# An antibody Fv against RL22

Our target was RL22 from Hepatospora eriocheir.

Target sequence (residues named without a prefix): MSNSEVLNQNDERTFTVNFKNQVEDGLITSQSLIDFLKDKVKIRNRKEVAMNEIAYVDNETGINIVTKRENLHKQNLKKYLQRFLKTKGYGQFCRVSGDGSDLIEFQYRNVQQEETNEQ

Starting Fv (heavy chain H: and light chain L:, each numbered sequentially): VH: QVQLVQSGGEVKKPGASVKVSCKASGYNFTKSNISWVRQAPGQGLEWMGWILTDDGSAKYAQKVQGRVSMTIDTHTSTANMELRSLRSDDTAVYYCAKMDIYEFLGFRNGVSDVWGQGTTVTVSS VL: DVVMTQSPLSLPVTLGQPASISCRSSQSLVNSDGNRKLSWFQQRPGQSPRRLIYKGSNRDSGVPDRFSGSGSGTDFTLKISRVEAEDVGVYYCMQTPQGPYTFGGGTKVEIK

Backbone model:
Amino acid sequence: MSNSEVLNQNDERTFTVNFKNQVEDGLITSQSLIDFLKDKVKIRNRKEVAMNEIAYVDNETGINIVTKRENLHKQNLKKYLQRFLKTKGYGQFCRVSGDGSDLIEFQYRNVQQEETNEQ
Amino acid sequence: QVQLVQSGGEVKKPGASVKVSCKASGYNFTKSNISWVRQAPGQGLEWMGWILTDDGSAKYAQKVQGRVSMTIDTHTSTANMELRSLRSDDTAVYYCAKMDIYEFLGFRNGVSDVWGQGTTVTVSS
Amino acid sequence: DVVMTQSPLSLPVTLGQPASISCRSSQSLVNSDGNRKLSWFQQRPGQSPRRLIYKGSNRDSGVPDRFSGSGSGTDFTLKISRVEAEDVGVYYCMQTPQGPYTFGGGTKVEIK
Repeated sequence: MSNSEVLNQNDERTFTVNFKNQVEDGLITSQSLIDFLKDKVKIRNRKEVAMNEIAYVDNETGINIVTKRENLHKQNLKKYLQRFLKTKGYGQFCRVSGDGSDLIEFQYRNVQQEETNEQ
Repeated sequence: QVQLVQSGGEVKKPGASVKVSCKASGYNFTKSNISWVRQAPGQGLEWMGWILTDDGSAKYAQKVQGRVSMTIDTHTSTANMELRSLRSDDTAVYYCAKMDIYEFLGFRNGVSDVWGQGTTVTVSS
Repeated sequence: DVVMTQSPLSLPVTLGQPASISCRSSQSLVNSDGNRKLSWFQQRPGQSPRRLIYKGSNRDSGVPDRFSGSGSGTDFTLKISRVEAEDVGVYYCMQTPQGPYTFGGGTKVEIK
């Protein structure tokens, strides 16, 4: 039926999103992020396709996101994660960080230099 | 003024359930999490879990996992903790406490926590 | 689980004198972000607990500056530079880096 099943033995990608520090600080739960992603992420502009083709797994210190490589690119995932942080109100002190790997982390911004325009 | 006011004390039999409420006033309820901590008679403090008041997601201590449910009602600014299948060693004073996320992290200023007055739950035959 | 050990269990102190409370964890409490995930709480007789110190050394809002926290790794100290009558109570440390979050057994501070 599907040639992609035979020819694409390595077509899946697993992203790991690590936010252990934010869970421990009482800011984020894995379920909160999973619910956000299920509500927002679309494949080919279709949410129901994303719900069927993306698996979100709670891994205690964050989540794993498992899908086909064509379904979700790292840059798009980072945009969703940045949107999540903004929706939570954390954009000023928390950022999405990642290199060229499948590991993405939430990191606190450097707070030694306080913002002067917060009134 | 910022306050957390808890429901009154309760006496329960083993196997029953208890629901402790924690009503917040004087601040934006959805901007802080609520932690639940209990203290058995003559004992120290024991963390039970916390709930995010903006989305209602929670994390529970392993010891009470499966028996506890924490919920929020943003319309009444109330956090609730339900403990099921009560045992005699669940006899304790139960506290709710809030933290302001921004002030907790030191982004602007440190913030004092606010605790409820405590709710005594007695489990006895 | 992370075990938190406090000493001493009881600490009688003369008014105006310093007090020092120790807390030792079975594992390091310094996370990958460099933060010390250790808090100190005060519970006065008949009252709810109150957080004094978070992240090892940061005072909560409204906490007098006679309270200070120090330490890193597995060894942490709460100091009161000059004990006042209102400082009577039980003091607890708490760790947050590892679930389940755990409190120390408490140190009862009382006036001689």

Every structure and binding effect here was predicted, and none is an experimental finding.

## CDR-H1 and CDR-H2

Round 1 tried H:N33→T, which improved predicted affinity. Asparagine and threonine both hydrogen-bonded to the backbone of G26, so that contact did not explain the gain. The pose shifted, and H:L105 and H:F107 let go of F93. This variant became the parent, the running best from which the next round started.

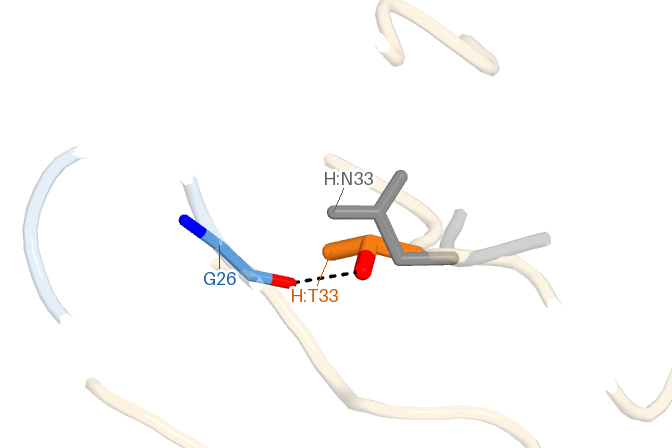
H:N33→T beside G26, with the old side chain gray, the new one orange and the target blue. Throughout, dashed lines are the polar contacts of just the one model drawn; the text follows the consensus of the predictions, so the two can differ.

In round 2, we built H:L52→F + H:F104→K + L:S32→T, a far weaker binder by prediction. In the parent, H:L52 lay against L27, I28 and T29, H:F104 touched F93, and L:S32 hydrogen-bonded to N21. The variant could not be placed reliably, so we could only guess at crowding by the new ring or a lysine ill suited to a greasy surface.

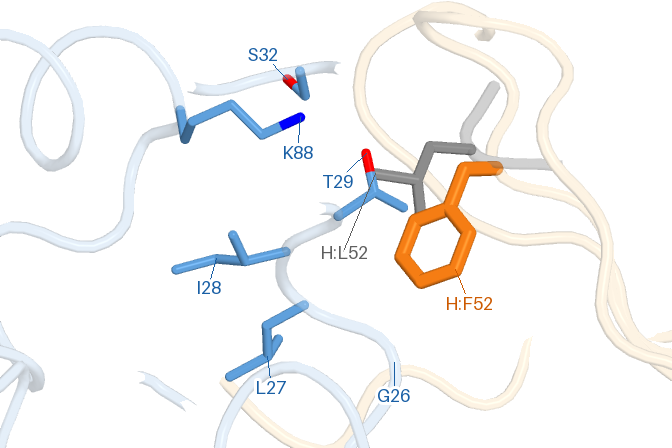
H:L52→F with target residues G26 through T29, S32 and K88.

## CDR-L1 and the stretch from N21 to D25

Here is what H:I101→V + L:N31→Q + L:Y101→F did in round 3: it sharply lowered computed affinity. The valine reached L27, where isoleucine had only grazed D25. But the longer glutamine lost the hydrogen bond from L:N31 to E24, and phenylalanine, lacking a hydroxyl, rested on E24 without bonding to its backbone. The pose moved, and those polar losses probably outweighed the new packing.

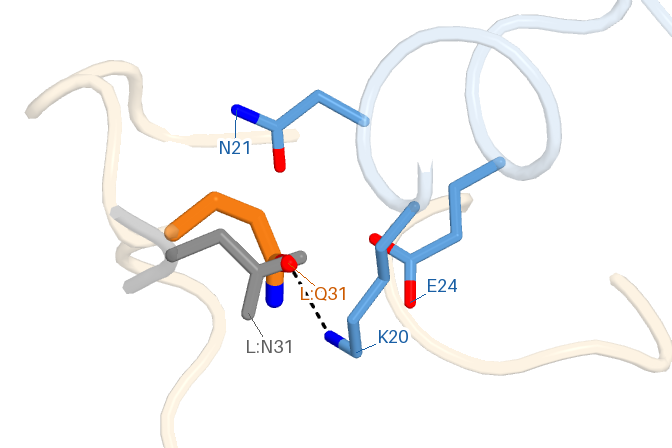
L:N31→Q with K20, N21 and E24.

On the round 4 prediction, L:N31→Y + L:S32→Q + L:K37→R made binding much weaker. The original residues had hydrogen bonds to E24 and N21 and a salt bridge to D25, respectively. All three disappeared in a shifted pose, although arginine kept the positive charge. This polar patch seemed to have little tolerance for larger side chains.

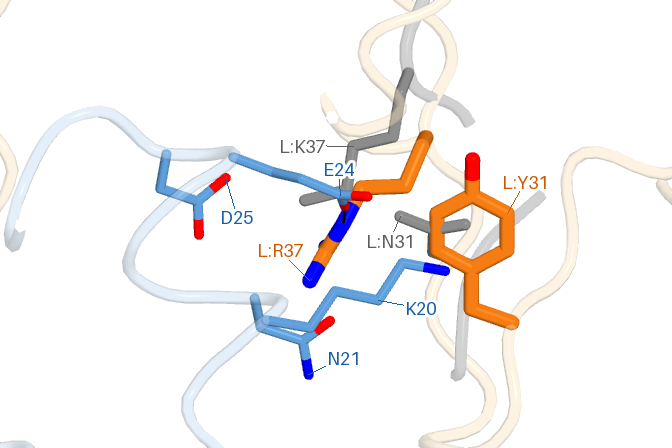
L:N31→Y and L:K37→R with K20, N21, E24 and D25.

Applied alone in round 5, L:S32→G was predicted to be detrimental. Glycine had no hydroxyl to offer N21, and the backbone hydrogen bond between L:P97 and K20 vanished too. Serine apparently helped hold the light chain against this helix, so we kept it.

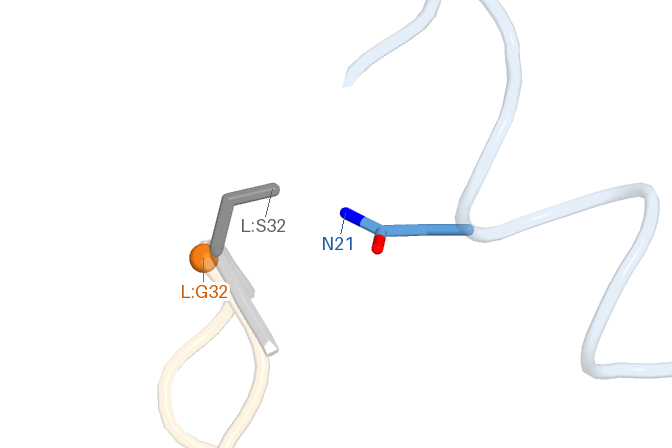
L:S32→G beside N21.

## Across the heavy and light loops

Round 6 combined H:D55→E + H:A58→E + L:P97→I, which greatly weakened predicted affinity. H:D55 had both hydrogen-bonded to the target's S32 and paired with K88, H:A58 had brushed T29, and L:P97 had bonded to K20 through its backbone. Glutamate's extra length may have spoiled the aspartate's double role, but without a trustworthy pose we could not tell.

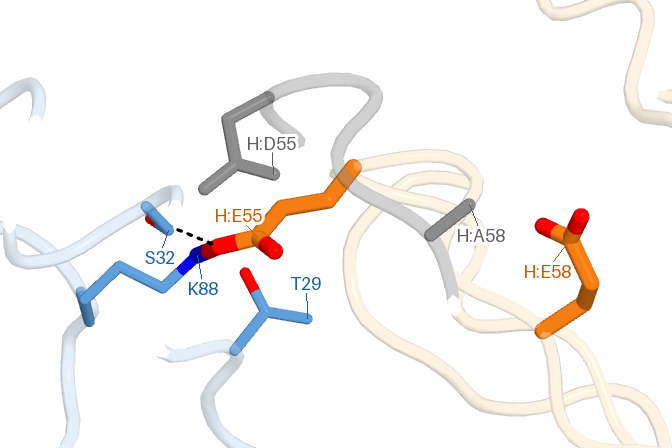
H:D55→E and H:A58→E with the target's T29, S32 and K88.

The round 7 variant, H:M99→R + H:G106→R + L:G99→S, was modelled as a far stronger binder. None of the old residues had a lasting contact. Now H:R99 hydrogen-bonded to the backbone of D25, H:R106 skimmed F93 and V111, and L:S99 stayed clear. The pose shifted, bringing H:I101 onto L27 and Y90 and H:F104 onto D25, while H:L52 left I28 and T29. A long, positive hydrogen-bond donor plausibly suited the acidic region around D25, though no edit was isolated. All three entered the parent.

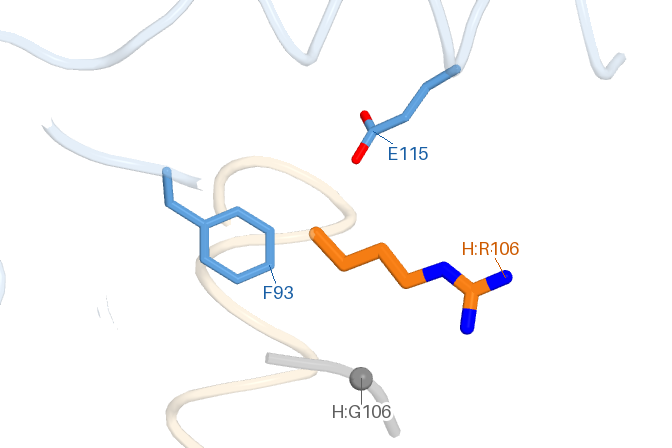
H:G106→R with F93 and E115, the old binder laid onto the new pose.

In round 8, H:S57→T + H:A58→E + H:R99→N cut computed affinity steeply. Threonine kept serine's hydrogen bond and packing with T29 and added packing against the target's S32. Glutamate, like alanine, hardly met T29. The clear loss was the bond to D25, which the shorter asparagine did not make. That pointed toward H:R99, although the added negative charge could also have hurt.

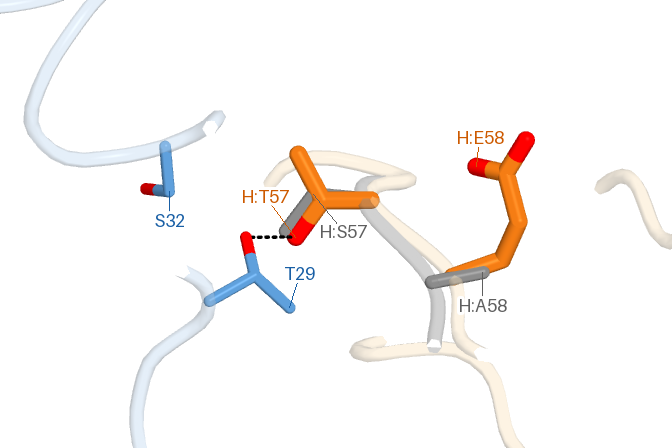
H:S57→T and H:A58→E with the target's T29 and S32.

On the prediction for round 9, H:T33→S + H:K59→P + H:R108→I left binding far weaker. Serine gave up threonine's hydrogen bond and packing at G26, proline lost lysine's contact with V23, and isoleucine lost arginine's contact with Y108. Shortening three side chains seemed to cost more than was recovered by H:L52 returning to I28 and T29.

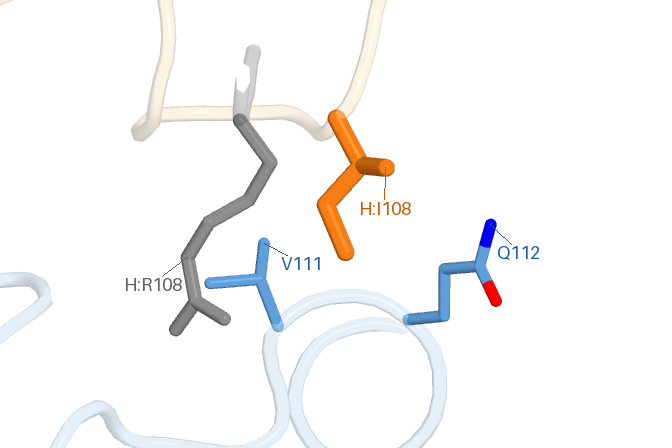
H:R108→I with V111 and Q112, the old binder laid onto the new pose.

Round 10 applied H:D55→N + H:R108→W + L:T96→Y, predicted to be severely detrimental. Asparagine removed the charge that paired with K88. Bulky rings replaced an arginine lying against Y108 and a threonine just reaching E24. No dependable pose emerged, leaving lost charge and crowding as possible explanations.

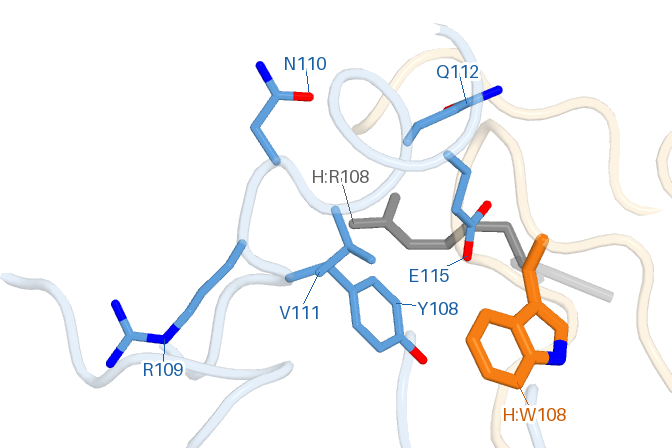
H:R108→W with Y108 through Q112 and E115, the variant laid onto the earlier design's pose.

## The rim and CDR-H3

Round 11 brought H:N28→T + L:N35→D + L:P97→V, which improved predicted affinity. The first two positions made no stable target contact before or after. L:P97, by now only grazing K20 and E24, gave way to a valine whose backbone hydrogen-bonded to K20. L:S32 regained its bond to N21, and H:L52 met I28 again. Removing proline's ring may have let CDR-L3 settle, but the credit belonged to the set, and we carried all three forward.

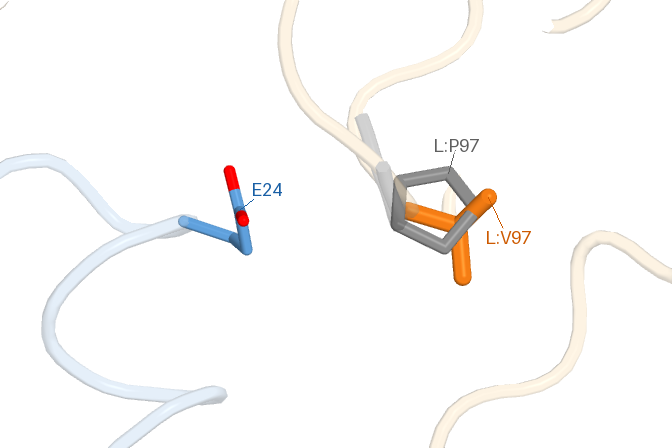
L:P97→V beside E24.

The H:R106→L variant of round 12 was computed to bind about as well as the parent. Arginine had lightly touched F93 and Q113, whereas leucine packed against F93. The extra hydrophobic contact brought no evident benefit, suggesting some tolerance here, and arginine stayed.

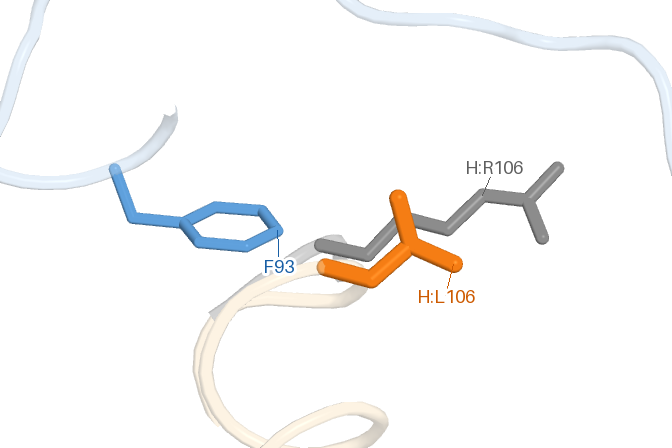
H:R106→L beside F93.

Next door, in round 13, H:L105→E lowered predicted affinity. Leucine had nestled among L27, Y90, F93 and Y108, while glutamate held on to none of them. H:F104 picked up F93 and Y108, but H:K31 lost its backbone partner at K88. Burying a carboxylate among nonpolar groups is costly, which likely explained the result.

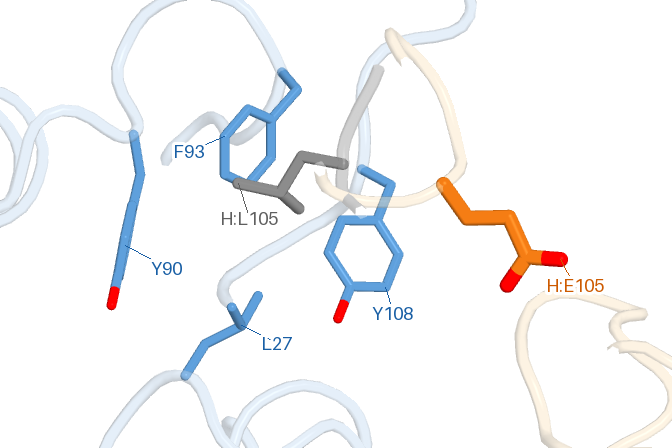
H:L105→E with L27, Y90, F93 and Y108.

On the round 14 prediction, H:D54→Q + H:A58→R + H:R106→P made binding much weaker. Glutamine traded the salt bridge with K88 for packing and a backbone hydrogen bond, and H:K31 lost its own bond to that residue. H:R58 scarcely touched T29, just like alanine, while proline lay against R109 and V111 instead of near F93 and Q113. The lost charge pair or a stiffened CDR-H3 could have been responsible.

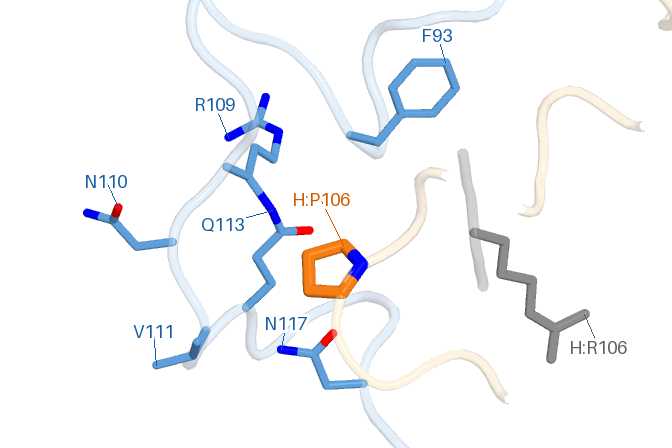
H:R106→P with F93, R109, V111 and Q113, the old binder laid onto the new pose.

## The whole interface

The best design overall came from round 11. It carried H:N28→T + H:N33→T + H:M99→R + H:G106→R + L:N35→D + L:P97→V + L:G99→S, had a confidently modelled interface, and was predicted to bind far better than the starting Fv.

Final sequence: VH: QVQLVQSGGEVKKPGASVKVSCKASGYTFTKSTISWVRQAPGQGLEWMGWILTDDGSAKYAQKVQGRVSMTIDTHTSTANMELRSLRSDDTAVYYCAKRDIYEFLRFRNGVSDVWGQGTTVTVSS VL: DVVMTQSPLSLPVTLGQPASISCRSSQSLVNSDGDRKLSWFQQRPGQSPRRLIYKGSNRDSGVPDRFSGSGSGTDFTLKISRVEAEDVGVYYCMQTVQSPYTFGGGTKVEIK

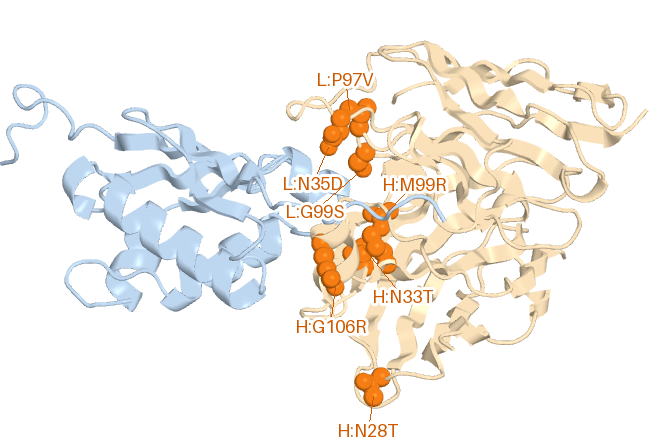
The final complex, with the target pale blue, the binder pale orange and side chains that differ from the start as orange spheres.

So what did this target want? The predictions favored a hydrophobic side chain at H:L105, in the patch formed by L27, Y90, F93 and Y108, supported by H:I101, H:Y102 and H:F104. Nearby, H:W50, H:L52 and H:K59 covered the surface from V23 to T29, with threonine preferred to asparagine at H:T33, facing G26.

Around that core, the favored designs kept aspartates H:D54 and H:D55 against K88, lysine L:K37 against D25, and hydroxyls on H:S57 for T29, L:S32 for N21 and L:Y101 for E24. They also had L:V97 bonding to K20 through its backbone, and the long, positive H:R99, although its bond to D25 was not evident in the final model.

The single edits argued against a carboxylate in the hydrophobic patch and against stripping the serine that faced N21. Less certainly, because those edits came in groups, the predictions discouraged neutralizing the aspartates, enlarging the polar contacts of CDR-L1, putting a charge in place of H:A58, or replacing H:R108 with a hydrophobic residue.